Designing a minibinder against holo-[acyl-carrier-protein] synthase

A phenylalanine ends the chain of the target, holo-[acyl-carrier-protein] synthase, and lends its ring to a site built largely of strands, where hydrophobic residues run alongside serines and histidines.

Target sequence: MGNERSPLAQANDNPPGVGIDLVSVRRLEQVIARWGSRFLDRIFTPGEIAFCESRHSKIQSYAARLAAKEALSKALGMGLGPGMRWRDIETVARASGRPVLVCRGTAGSLVAGRTVLLSLSHTDDHAAAVVLIF

Starting minibinder: DEIEIELDISSNDDKYTFRLRLKFRRNGEREVASATPPVKISPGEKESVLDEVLRAVDHLVEYLSPRFPGLRIRVRLRVSSSSEKD

This is the structural model for those sequences.
């Protein structure tokens, strides 16, 4: 009975989720230039803004975090909006620079008790985020 | 136990569609799968998008592999053209 066979046993009882999103760095830069802090404050948490503003690749850092929010919403099968707010899905950098997702509100309830994995990548042109939920 | 991460890229006229699938199979049990909705990208963005997605997937594999040493992880890339039906 107490057989620890698989790290995926929980996933079999609750099917895994997967999401991916891509954000154009140039397009995001244009949106930020047009709307400024109103856009940033609506989409990103204060912690995300502080982190991104500290980076040399500022716009790329924002793009990655926007992609992460979209990727999580896709993995959950629920769109961002009145029921699941953008700022409820936060990318948090760790001492090693390894990012994790911290979810609150509706997103937090949907991932409670599950393993959420995030991977980010970017170039000068695009940022990608992949989210797995077990 | 096995996880397969499959990247599926298809072209359709002037658009490229990208889809990521996650399949896992517990020992002797049926495969359970999940997939993203399709993501459309422009032709000019195809190669850079593929590079970014593959990098993100590689990071996930590097994260998972040491934490689940008994887990087999496969990454497959599938590329297809639309309208190539017999």

All structures and outcomes here are computed, with each predicted complex judged at its interface, and none is measured.

Trial 1. Q: What follows from changing glutamate 45 to histidine in the binder's helix? A: Predicted binding is essentially unchanged, and the starting design remains the running best. Glu45 rests against target His126 and hydrogen bonds to it. His45 keeps the contact without the bond, which suggests that this bond is dispensable.

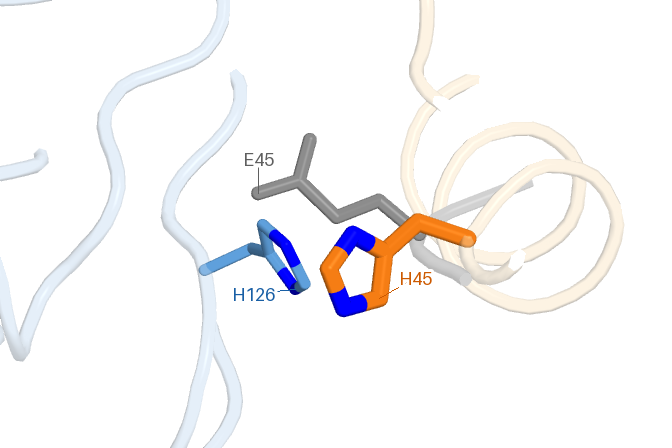
Glutamate 45 to histidine beside target His126, with the old side chain gray, the new one orange and the target blue. Each close-up shows one of several predicted models, with close polar atoms joined by dashes; the text follows the consensus of the predictions, so the two can differ.

Trial 2. Q: How does valine 49 to glycine, a turn along the helix, fare? A: Computed binding goes down. Val49 lies against target Leu22 and His126, whereas the variant cannot be placed reliably. Glycine removes that hydrophobic contact and tends to loosen helices, and either effect could be responsible.

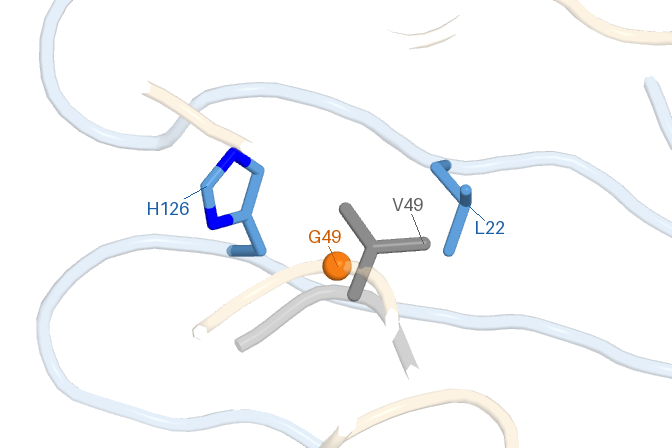
Valine 49 to glycine, overlaid on the earlier pose, with target Leu22 and His126.

Trial 3. Q: What about glutamate 45 to leucine? A: This is a poorer predicted binder. Leucine cannot form Glu45's hydrogen bond to target His126, and no dependable pose emerges. Since histidine gives up the same bond harmlessly, the likelier problem is the loss of polar character.

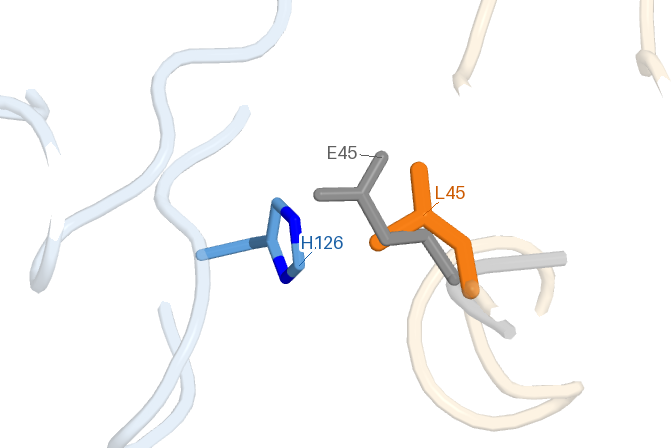
Glutamate 45 to leucine beside target His126.

Trial 4. Q: What does alanine 35 to serine do in the binder's third strand? A: Predicted binding is much stronger, and this becomes the running best. Ala35 only grazes target Val18. With serine the binder shifts, and the backbone of Ser35 hydrogen bonds to target Lys74. Binder Phe18 and Val32 reach target Leu22 and Val18, respectively, while binder Ile3 leaves target Phe134. Because the new bond uses the backbone, the benefit may come from reseating the binder as a whole.

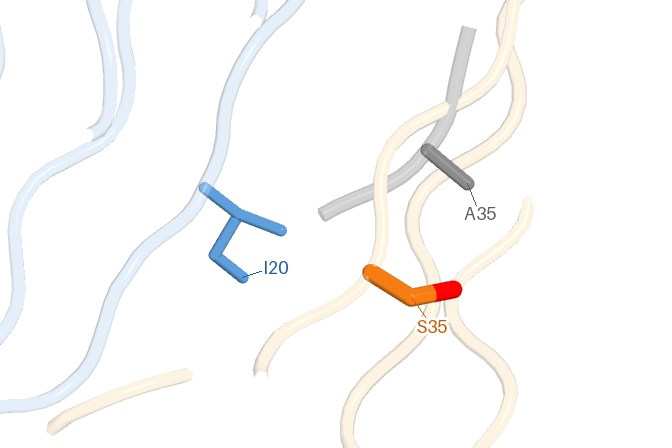
Alanine 35 to serine near target Ile20, with the old binder overlaid on the new pose.

Trial 5. Q: How does the helix respond to changing glutamate 52 to phenylalanine? A: Computed binding drops sharply. In the running best, Glu52 fits against target Ser121, His122, Thr123, Ala127 and Ala128, hydrogen bonding to the backbone of Ala128. The variant has no trustworthy placement, perhaps because a rigid ring is too bulky for this space.

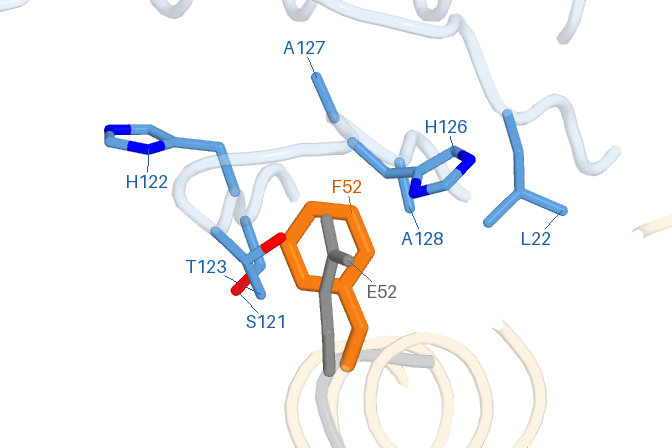
Glutamate 52 to phenylalanine among target Leu22, Ser121 to Thr123 and His126 to Ala128.

Trial 6. Q: What comes of arginine 26 to phenylalanine in a binder loop? A: The calculation strongly disfavors it. Arg26 leans on target Leu8 and Ala9, and with Phe26 the pose becomes uncertain. Arginine can offer its hydrocarbon stem while keeping a charged tip in water, a combination that may suit this loop.

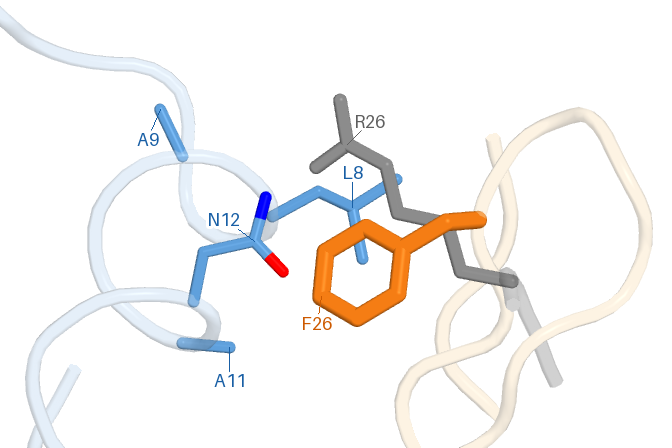
Arginine 26 to phenylalanine near target Leu8, Ala9, Ala11 and Asn12.

Trial 7. Q: What is the effect of glutamate 52 to tyrosine? A: Predicted binding is much weaker. Glu52's fit between target Ser121 and Ala128 gives way to an unsettled complex. Adding a hydroxyl does not rescue the ring, which supports bulk as the difficulty.

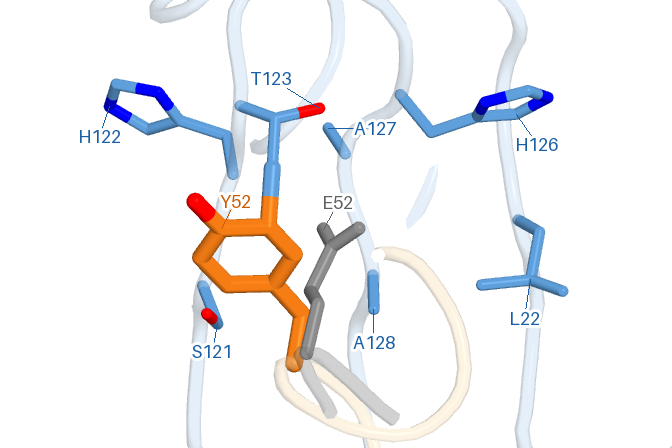
Glutamate 52 to tyrosine among target Leu22, Ser121 to Thr123 and His126 to Ala128.

Trial 8. Q: What happens when valine 32 to phenylalanine in the third strand joins glutamate 45 to aspartate and tyrosine 63 to phenylalanine in the helix? A: The result is a far poorer predicted binder. Phe32 keeps valine's contact with target Pro16 but loses Val18. Asp45 touches target His126, whereas Glu45 sits near the like charge of target Asp125. Phe63 meets target Arg98 and Leu117, as tyrosine does. Binder Ser34 also loses its hydrogen bond to the backbone of target Ile20, so disturbed strand contacts may contribute, though no single replacement can be blamed.

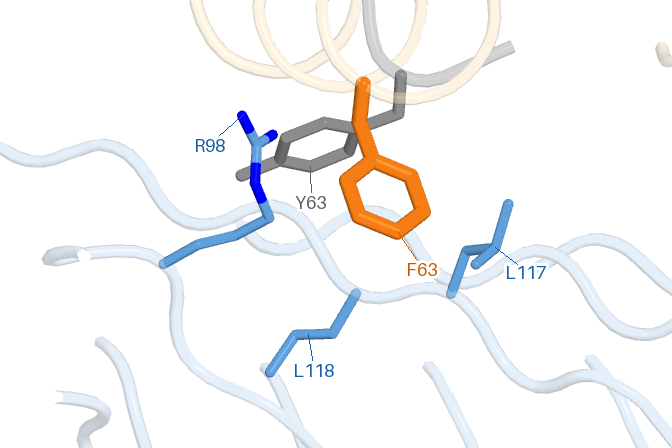
Tyrosine 63 to phenylalanine with target Arg98, Leu117 and Leu118.

Trial 9. Q: How do valine 32 to arginine and threonine 36 to valine, both in the third strand, fare with glutamate 45 to leucine? A: Predicted binding is greatly reduced. In the running best, Val32 covers target Pro16 and Val18, Thr36 meets target Ile20 and Asp21, and Glu45 touches target Asp125. The variant finds no reliable pose. Leu45 is already disfavored alone in the starting design, and a charge facing hydrophobic residues may add to the cost.

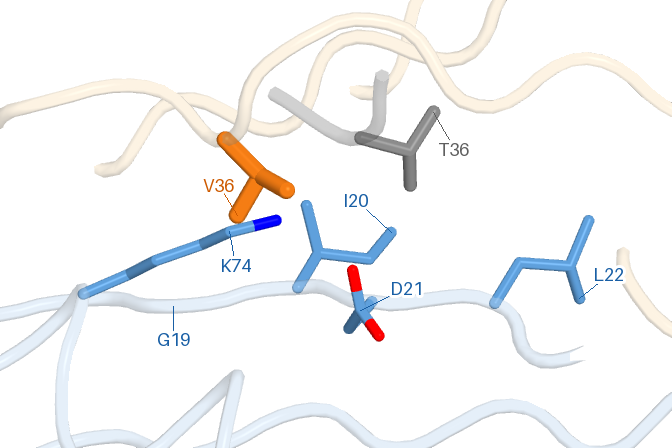
Threonine 36 to valine, overlaid on the earlier pose, with target Gly19 to Leu22 and Lys74.

Trial 10. Q: What does proline 38 to serine do in the third strand? A: Computed binding goes up, and Ser38 joins Ser35 in the running best. Pro38 has no consistent partner, but Ser38 hydrogen bonds to target Asp21 and Lys74, and its backbone also bonds to Asp21. Serine supplies a hydroxyl and a backbone NH that proline lacks, which plausibly suits these charged neighbors. Binder Ala33 also settles against target Gly17 and Val18, although some hydrophobic contacts elsewhere lapse.

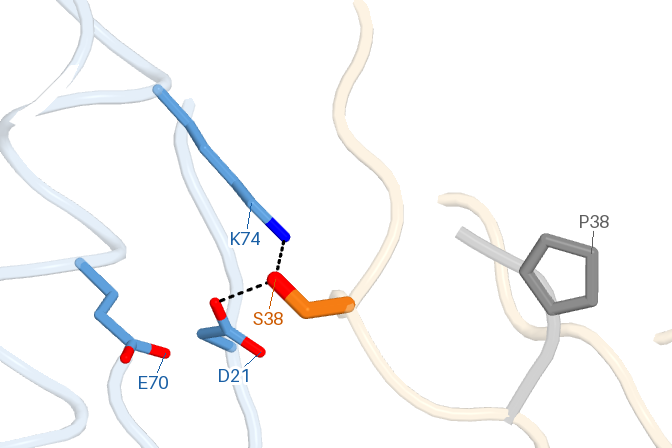
Proline 38 to serine near target Asp21, Glu70 and Lys74, with the old binder overlaid on the new pose.

Trial 11. Q: And valine 39 to isoleucine, at the next position? A: It is heavily disfavored by the calculation. Val39 skims target Leu22 and Arg27, while the larger Ile39 presses on Leu22. Binder Val32 and Ala33 lose target Pro16 and Val18, and binder Glu52 loses its backbone bond to target Ser121. Other contacts appear, however, so these changes do not clearly explain so large a fall.

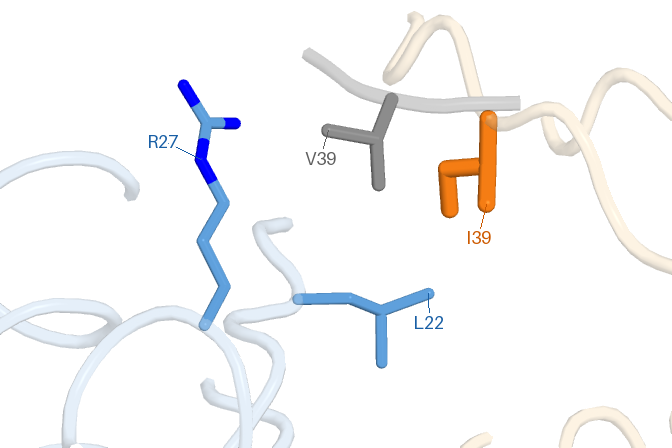
Valine 39 to isoleucine beside target Leu22 and Arg27.

Trial 12. Q: What results from arginine 55 to aspartate in the helix? A: Predicted binding is weaker. Arg55 only brushes target Ser121, His122 and Thr123, whereas Asp55 hydrogen bonds to Ser121. The contacts do not account for the decline. Aspartate's low helix preference or repulsion from binder Glu52 might.

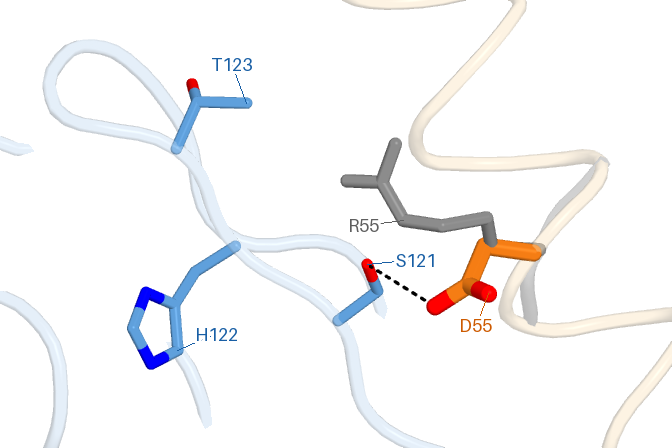
Arginine 55 to aspartate with target Ser121, His122 and Thr123.

Trial 13. Q: How does glutamate 52 to valine compare with the running best? A: Computed binding falls. Val52 keeps the same target neighbors and the backbone bond to target Ser121, but loses the hydrogen bond to the backbone of target Ala128. Binder Leu60 and Tyr63 also leave target Leu117. A small side chain seems to fit here without replacing what glutamate's polar tip provides.

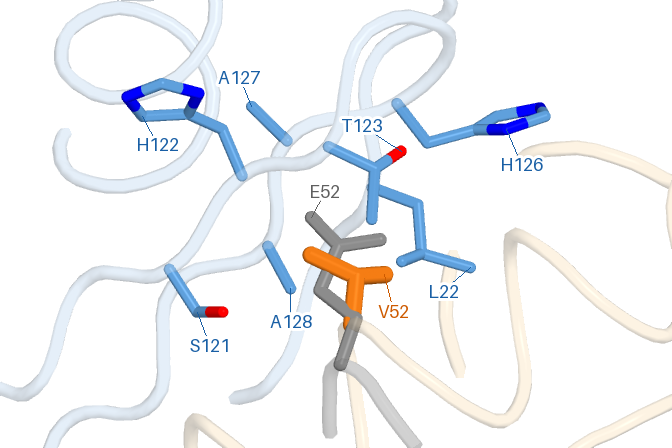
Glutamate 52 to valine among target Leu22, Ser121 to Thr123 and His126 to Ala128.

Trial 14. Q: What follows from leucine 20 to phenylalanine in the binder's second strand, with glutamate 52 to glutamine and valine 53 to tryptophan in its helix? A: Predicted binding is far weaker. Beforehand, binder Leu20 meets target Val18, Ile20 and Val130, Val53 meets target Ile20, and Glu52 bonds to target Ala128. Afterward, the binder's position is unresolved. The larger rings may crowd target Ile20, but their effect cannot be separated from glutamine's.

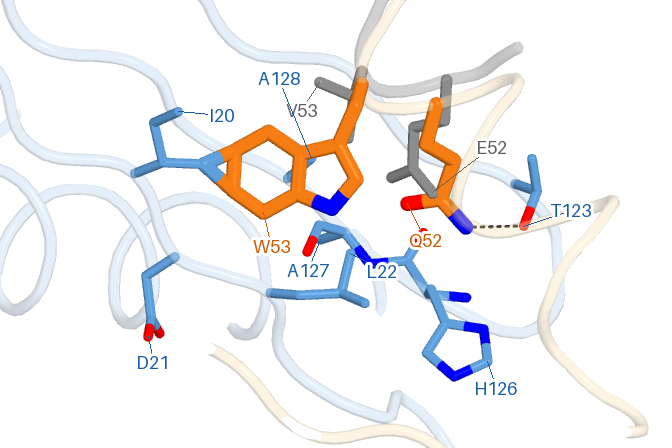
Glutamate 52 to glutamine and valine 53 to tryptophan near target Ile20 to Leu22, Thr123 and His126 to Ala128.

Trial 15. Q: What about serine 34 to aspartate in the third strand, with glutamate 52 to leucine and arginine 55 to lysine? A: The combination is a poorer predicted binder. Asp34 and Lys55 remain marginal contacts, near target Val18 and Ser121 respectively. Leu52 retains most of glutamate's neighbors but lacks the bond to target Ala128, and binder Ser38 loses a hydrogen bond to target Asp21. This echoes Val52, although leucine's own share is not isolated.

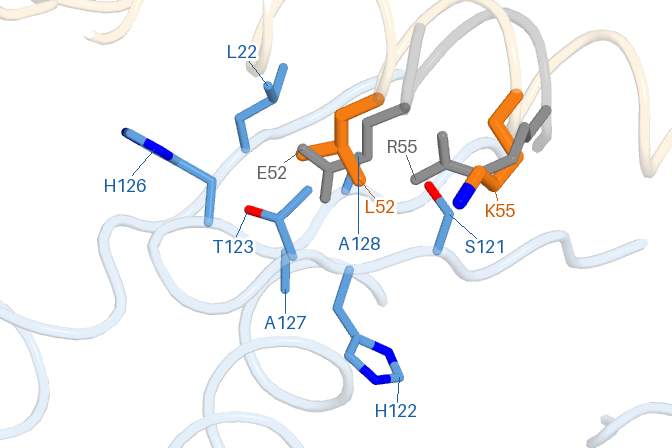
Glutamate 52 to leucine and arginine 55 to lysine near target Leu22, Ser121 to Thr123 and His126 to Ala128.

Trial 16. Q: What comes of proline 37 to serine in the third strand, with serine 48 to leucine and proline 66 to glutamate in the helix? A: Predicted binding is improved, and all three enter the running best. Pro37 rests on target Ile20 and Leu22, whereas Ser37 meets Ile20 and Asp21 and hydrogen bonds to the backbone of Leu22. Binder positions 48 and 66 previously lack steady partners. Now Leu48 grazes target Thr123, and Glu66 forms a salt bridge with target Arg98. Binder Ser38 loses its bonds to target Asp21 and Lys74. The new hydrogen bond and charge pair may outweigh that loss, but none of these replacements is tested alone.

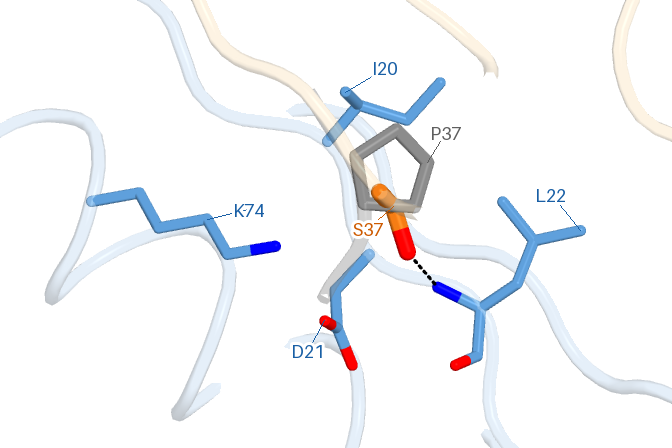
Proline 37 to serine with target Ile20, Asp21, Leu22 and Lys74.

The overall best is the design from trial 16, a far better predicted binder than the start, with a confidently modelled interface. It carries alanine 35 to serine, proline 37 to serine, proline 38 to serine, serine 48 to leucine and proline 66 to glutamate.

Final minibinder: DEIEIELDISSNDDKYTFRLRLKFRRNGEREVASSTSSVKISPGEKELVLDEVLRAVDHLVEYLSERFPGLRIRVRLRVSSSSEKD

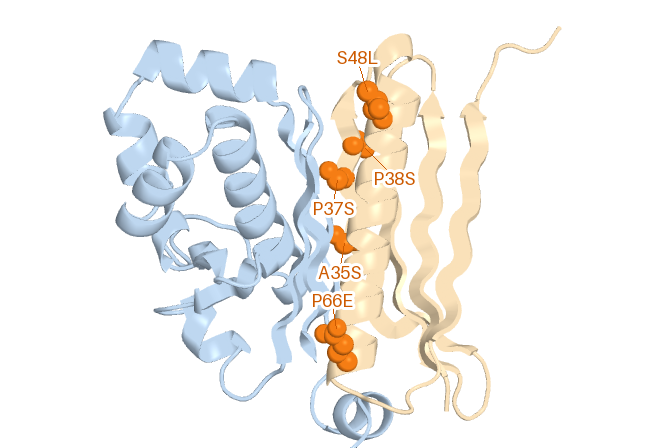
The final complex, with the target pale blue, the binder pale orange and side chains that differ from the start as orange spheres.

Against this target, the predictions favor a binder strand with small polar residues at positions 35, 37 and 38, running beside target Gly17 to Leu22 and near Lys74. In the final model, Ser35 and Ser37 bond to the target's backbone, though individual bonds change from design to design. Hydrophobic side chains cover much of the remaining site: binder Leu20 on target Val18, Ile20 and Val130, binder Leu60, Tyr63 and Leu64 around target Leu117, and binder Ile3 and Phe24 on target Pro7, Leu8 and Phe134.

Along the binder's helix, the predictions favor keeping a polar residue at 45, valine at 49, glutamate at 52 and arginine at 55, with an acid at 66 as a plausible partner for target Arg98. They disfavor rings at binder positions 26 and 52, isoleucine at 39, leucine at 45, glycine at 49, valine at 52 and aspartate at 55. An added contact is no guarantee of stronger predicted binding, so each replacement is best judged by its effect on the whole interface.